Side-chain substitutions in a minibinder against a GAF domain

The target is a GAF domain-containing protein, shown here as what may be a single domain.

Target sequence: MFAVSENVAYDELERRLRALLRNERDFIANAANFAAFVYHEVSGVNWAGFYLATPTSELVLGPFCGRPACSRLPPGSGVCGAAATNRATLVVDDVDAFADHIACDTASRSEIVVPVFADGSFVGVFDCDSPLPARFTEADRAGLELLLGVFTQSLRQPTSAP

Starting binder, 76 residues: SEEEEELRKIRAKLARLAMRILRKREKGDDDDDDDKQEYRELFAELFSYYRDKGKPPTIRIYFDREKGKISVSISN

Folding the sequences together gives this model.
Amino acid sequence: MFAVSENVAYDELERRLRALLRNERDFIANAANFAAFVYHEVSGVNWAGFYLATPTSELVLGPFCGRPACSRLPPGSGVCGAAATNRATLVVDDVDAFADHIACDTASRSEIVVPVFADGSFVGVFDCDSPLPARFTEADRAGLELLLGVFTQSLRQPTSAP
Amino acid sequence: SEEEEELRKIRAKLARLAMRILRKREKGDDDDDDDKQEYRELFAELFSYYRDKGKPPTIRIYFDREKGKISVSISN
Repeated sequence: MFAVSENVAYDELERRLRALLRNERDFIANAANFAAFVYHEVSGVNWAGFYLATPTSELVLGPFCGRPACSRLPPGSGVCGAAATNRATLVVDDVDAFADHIACDTASRSEIVVPVFADGSFVGVFDCDSPLPARFTEADRAGLELLLGVFTQSLRQPTSAP
Repeated sequence: SEEEEELRKIRAKLARLAMRILRKREKGDDDDDDDKQEYRELFAELFSYYRDKGKPPTIRIYFDREKGKISVSISN
């Protein structure tokens, strides 16, 4: 019951996120604000952040909000690694059910990881955790992918000169 | 279809391997690198059926501890 997403108005969050990221194209700035936005605006989230692609397929910690996490994830390992390797969204209703799970923070019970593409190139994954089981529904997957689209579009938007 | 049957087989292998890994952890054994590599390869095989679909598929994974089963569902 508590793990079912409800009352998250992703359409409204989309509009607010567009306003937040307006006139900025810097990847780090926008990723940091995106992670903080999701952390604070999507109920039941205790960690939200990016793991960024490297030439060796290792993932490195990017901007995030939440408790400290692993700085690097070995290639293909964990939910993030699986999402990265397979270029696929993974929704894990119980992290203990994912046999290749890396427990950087033991408070998490459910997780969604979405691959992120900028200009058609894979740039990393967005990882969102909850201490609630089965927190991330189909509505949350669709909503988070919508918000990530706003983020990636912001990297190419026209800006006033900084 | 042949594709649906193959996907069912891959999901079943994935579930059995996940249970094997979990049982070893419950005994206090360290994770076996060969088991983890096989797990990753099964995921890659599963995803190969969804490659080139225009958008990534969604995989949902949960563990029914009362029944000792891992369930994997896939949607586009």

The site on the target comprised an exposed strand (T89 to V92), the acidic stretch after it (D93, D94, D96), and a largely nonpolar patch (A97 to A99) ending at D100. The binder laid its first strand alongside the target's and brought two helices against the neighbouring surface. All structures and outcomes were computed, and binding was never measured. Each variant was compared with the parent sequence, the best design up to that point.

1. Y39I with R40Q, in the binder's second helix, was predicted to bind more weakly. Y39 had rested against target F98, A99 and D100 and hydrogen-bonded to the A99 backbone, while R40 formed a salt bridge with target D100. Isoleucine lacks the hydroxyl and glutamine the charge, so either loss may have mattered. No reliable complex was modelled, and the parent sequence stayed.

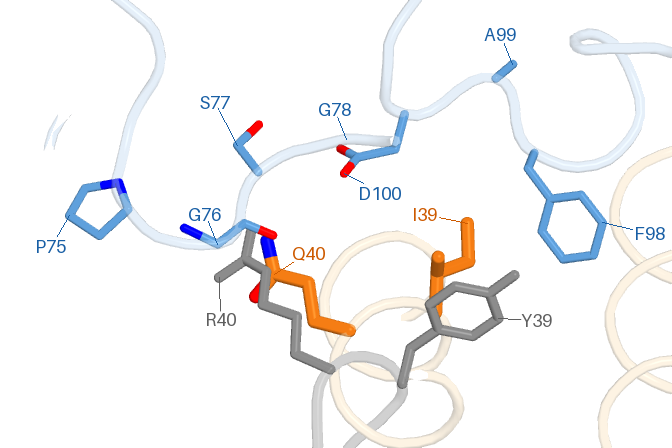
Y39I and R40Q near target G76, S77 and F98 to D100, with old side chains gray, new ones orange and target residues blue. The close-ups each come from a single predicted structure, whose polar contacts are dashed; the description keeps to bonds found in a majority of the models.

2. I59V, in the binder's first strand, raised predicted affinity and was carried forward. Valine kept the backbone hydrogen bonds to target T89 and V91 and gained contact with target L90, which binder F47 relinquished. The smaller side chain, still branched and suited to a strand, probably fitted better against that leucine.

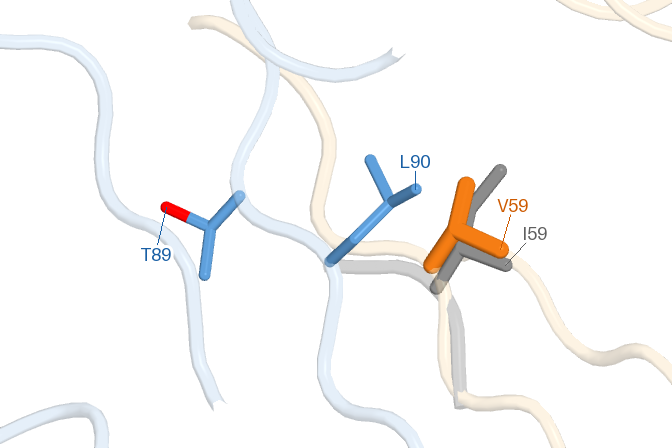
I59V beside target T89 and L90.

3. P57G, in the loop before that strand, underperformed in silico and was dropped. Proline had lain against target A88 and made a backbone hydrogen bond with T89, whereas glycine only grazed them. The rigid ring may have held the binder in position for strand pairing.

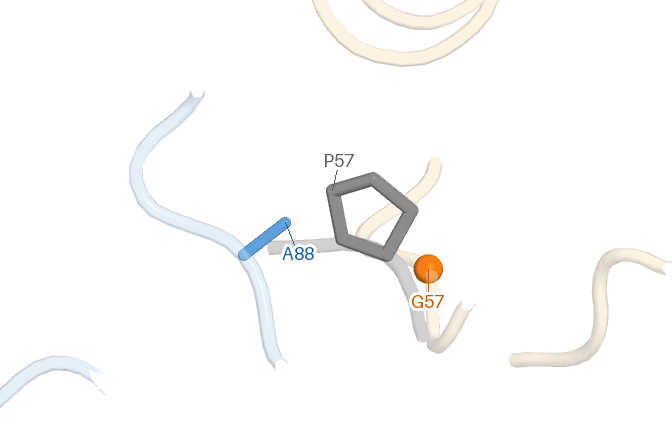
P57G beside target A88.

4. With P56L and V59T, predicted affinity fell sharply, and the pair was discarded. Binder P56 had only brushed target R87 and A88, while V59 paired with the target strand and touched L90. Leucine could have loosened the loop, or threonine placed a hydroxyl against nonpolar L90. Without a credible modelled complex, neither explanation could be examined.

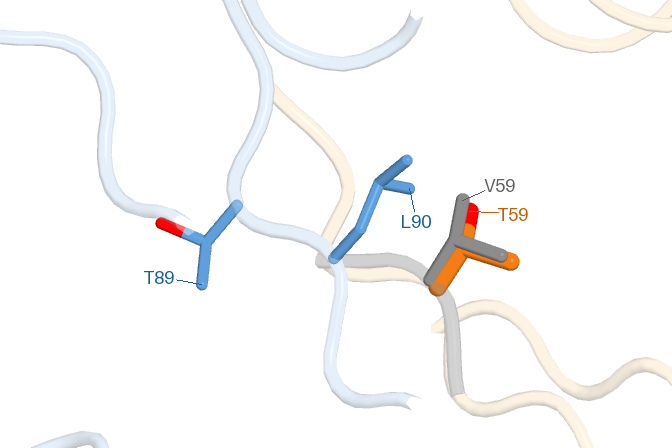
V59T beside target T89 and L90.

5. A18M with R25K, in the binder's first helix, ranked better and became the parent sequence. Methionine reached target A97, which the short alanine had scarcely touched. R25 had hydrogen-bonded to the backbone of target A99; lysine instead lay against acidic D96 and bonded to its backbone. Either substitution could have supplied the gain.

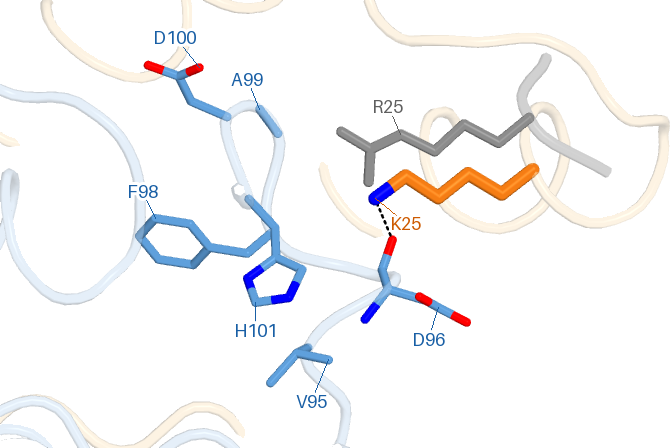
R25K near target D96, F98, A99 and D100.

6. The variant carrying D31L and F43Y was predicted to bind much more weakly and was rejected. Binder loop residue 31 lost most of its contact with target A99. In the second helix, F43 had packed against target F98, but tyrosine merely skimmed N86, L90 and F98. Its hydroxyl may have suited this mostly nonpolar surface poorly, although F43Y was not tested alone.

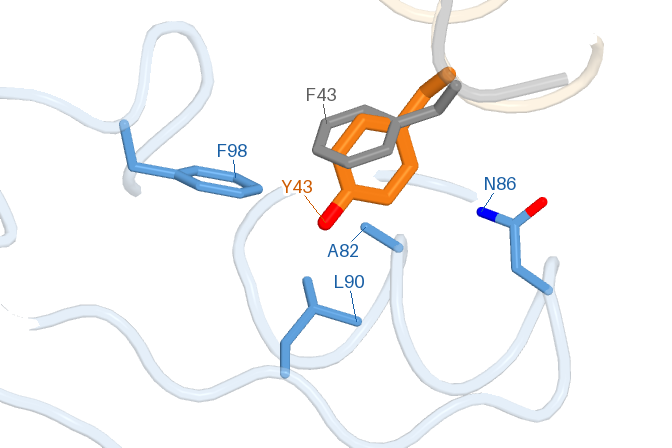
F43Y among target N86, L90 and F98.

7. Y39L with P57M ranked far worse, leaving the parent sequence in place. Leucine retained contact with target F98 but lost A99, including the tyrosine's hydrogen bond. Methionine made only glancing contact with target R87 and A88, and the backbone bond to T89 disappeared. Both losses plausibly contributed.

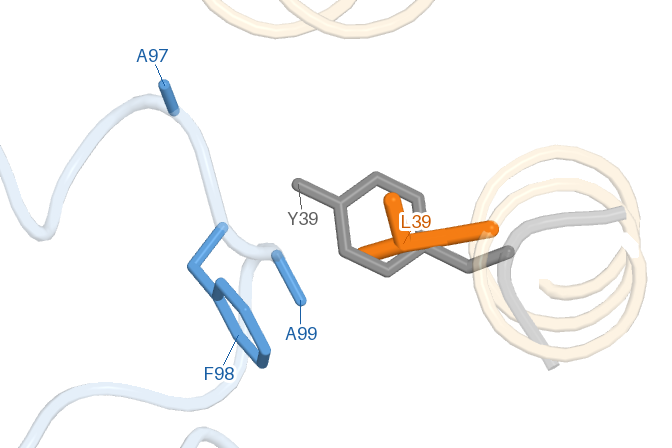
Y39L beside target A97, F98 and A99.

8. P57N with R60N also caused a large fall in predicted affinity and was set aside. Besides removing the proline, it shortened binder strand residue R60, which had lain across target V91 and T137 and hydrogen-bonded to the backbone of F136 and T137. Asparagine was probably too short to do the same, though no dependable pose emerged.

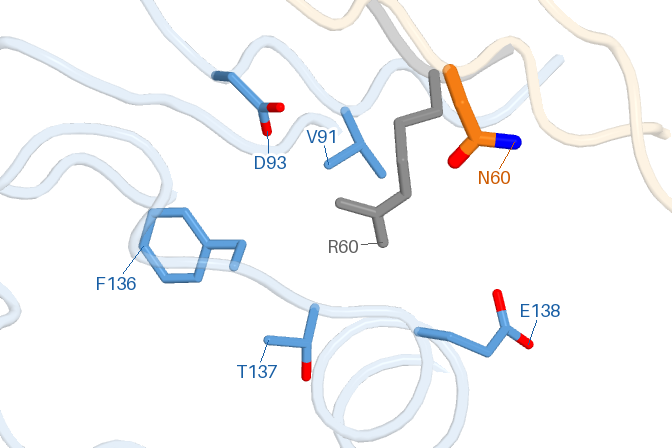
R60N near target V91, D93 and F136 to E138.

9. F47T with T58Y left predicted affinity about the same and was not retained. In the binder's second helix, threonine gave up phenylalanine's contact with target A88 but hydrogen-bonded to N86. In the strand, tyrosine exchanged target T89 for V91 while staying against R141. Both positions may have been tolerant, or their effects may have cancelled.

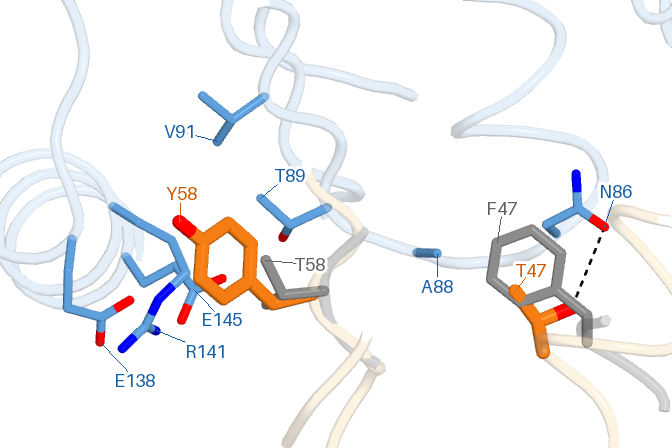
F47T and T58Y near target N86, A88, T89, V91 and R141.

10. L22N, in the binder's first helix, underperformed severely in silico and was discarded. Leucine had packed against target D96, and with asparagine the complex could not be placed with confidence. Despite that acidic neighbour, the position appeared to need nonpolar bulk, perhaps also to support the binder's own fold.

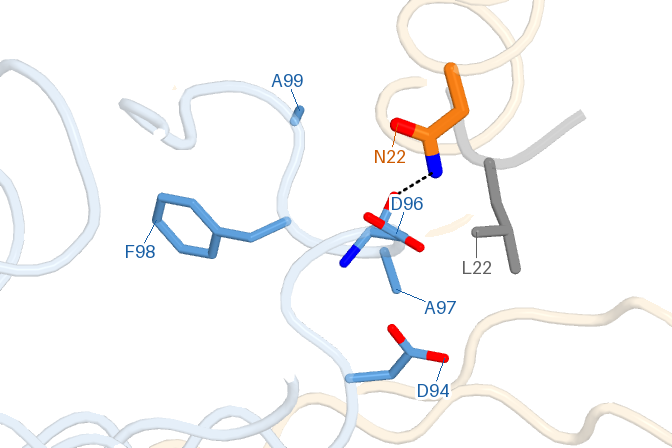
L22N near target D94, D96 and A97.

11. Y62K with F63L, at the end of the binder's first strand, was predicted to bind more tightly and was adopted. Lysine settled against target D93, which tyrosine had hardly reached. Leucine preserved phenylalanine's backbone hydrogen bond to D93 and its contact with D94. A positive charge plausibly suited this acidic stretch, but the lysine's contribution was not isolated.

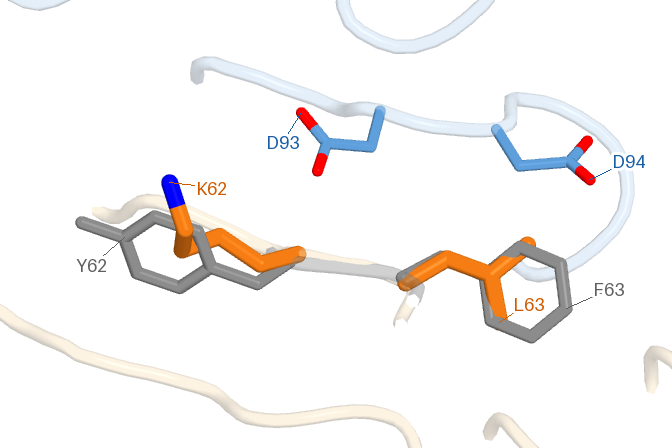
Y62K and F63L beside target D93 and D94.

12. L22Q with R60N ranked worse and was not kept. Glutamine traded leucine's packing on target D96 and A97 for a hydrogen bond to D94. Asparagine lost arginine's salt bridge with target E138 and its bond to the F136 backbone, keeping only marginal contact with V91. The new hydrogen bond apparently could not repay these losses.

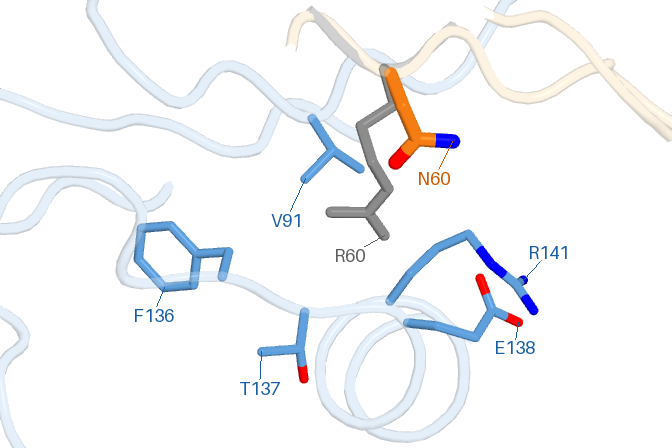
R60N near target V91, F136, T137 and E138.

13. E41R with F47V, in the binder's second helix, outperformed the parent sequence in silico and replaced it. Residue 41 had no stable target contact before or after, and valine touched target N86 and A88 as phenylalanine had. Elsewhere, binder F43 moved from target F98 to N86, and R60 switched its salt bridge from E138 to D93. These contacts did not clearly explain the gain.

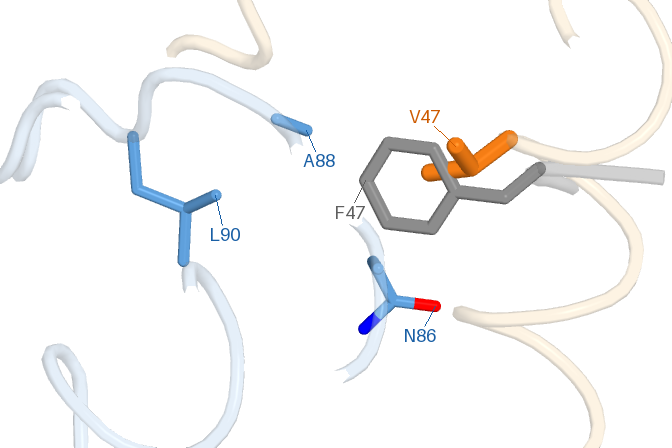
F47V beside target N86, A88 and L90.

14. I70V, in the binder's second strand, lowered predicted affinity and was dropped. Isoleucine had packed against target A97, which valine barely reached. The same trimming had helped at position 59, but here the extra methyl group was probably needed to span the gap.

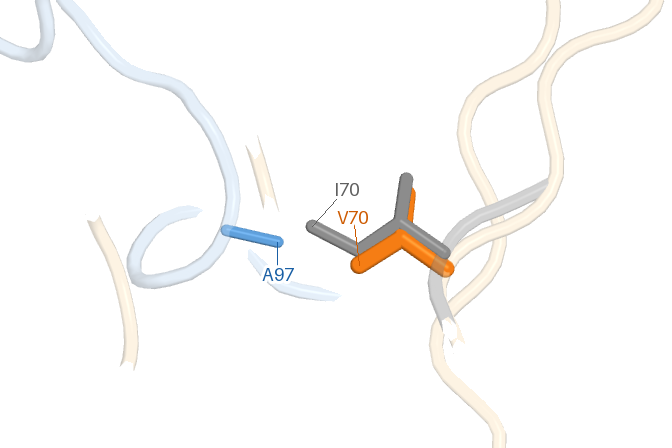
I70V beside target A97.

15. F43M ranked about level with the parent sequence, which was retained. The binder's phenylalanine had contacted target N86 and L90, whereas methionine only brushed N86. The aromatic ring therefore seemed dispensable in this background, at least when another nonpolar side chain replaced it.

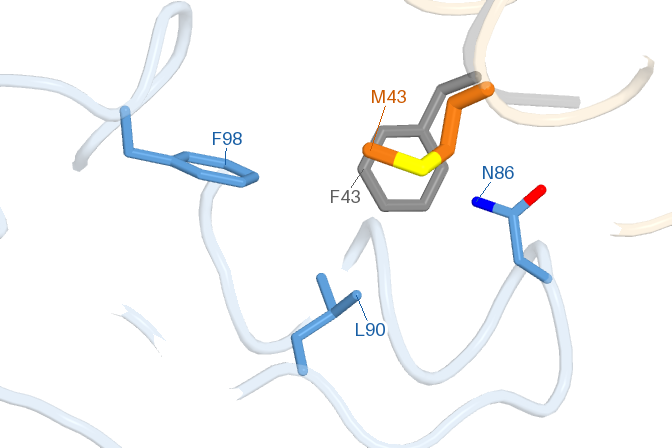
F43M among target N86, L90 and F98.

16. K36L with D52G made no appreciable difference in silico and was not adopted. K36, in the binder's second helix, lost a faint contact with target D100, and loop residue 52 had no steady contact in either form. Both apparently lay outside the working interface.

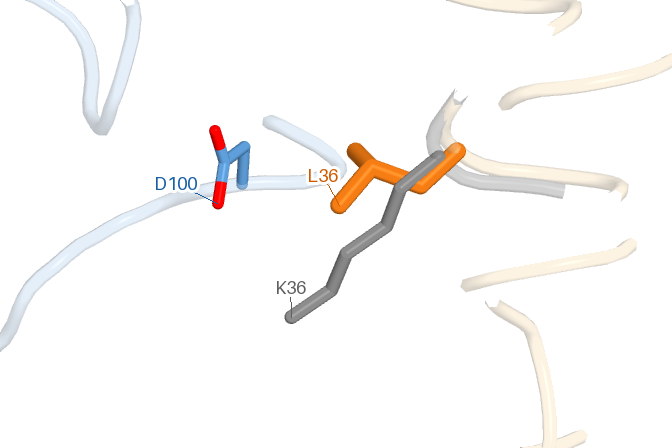
K36L near target D100.

The best design was variant 13, which carried A18M, R25K, E41R, F47V, I59V, Y62K and F63L. It ranked far better than the starting binder, and its interface was predicted with confidence.

Final binder: SEEEEELRKIRAKLARLMMRILRKKEKGDDDDDDDKQEYRRLFAELVSYYRDKGKPPTVRIKLDREKGKISVSISN

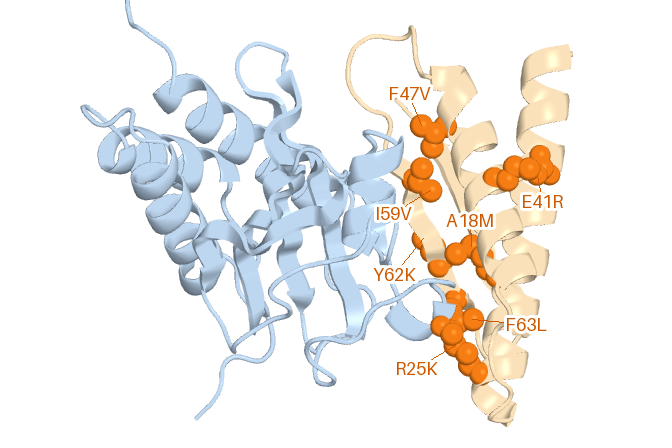
The final complex, with the target pale blue, the binder pale orange and side chains differing from the start as orange spheres.

For this target, the predictions favor a binder whose residues 57, 59 and 61 pair through their backbone with target T89, V91 and D93. They favor proline at the entry to that strand and a small nonpolar valine at 59, against target L90. Around target D96 to A99, they favor nonpolar side chains with sufficient reach, notably binder L22 and I70, accompanied by M18 and Y39. The better-ranked designs also set positive charges near the target's acids: R40 by D100, R60 and K62 by D93, and R65 by D94 and D96. Support for these charges, and for M18 and Y39, came only from combined substitutions or modelled contacts.

The predictions argue against replacing P57, making position 22 polar or shortening I70. Less certainly, they disfavor removing Y39 or R60, or adding a hydroxyl at 43 or 59. Binder positions 36, 47, 52 and 58 appeared to leave more freedom.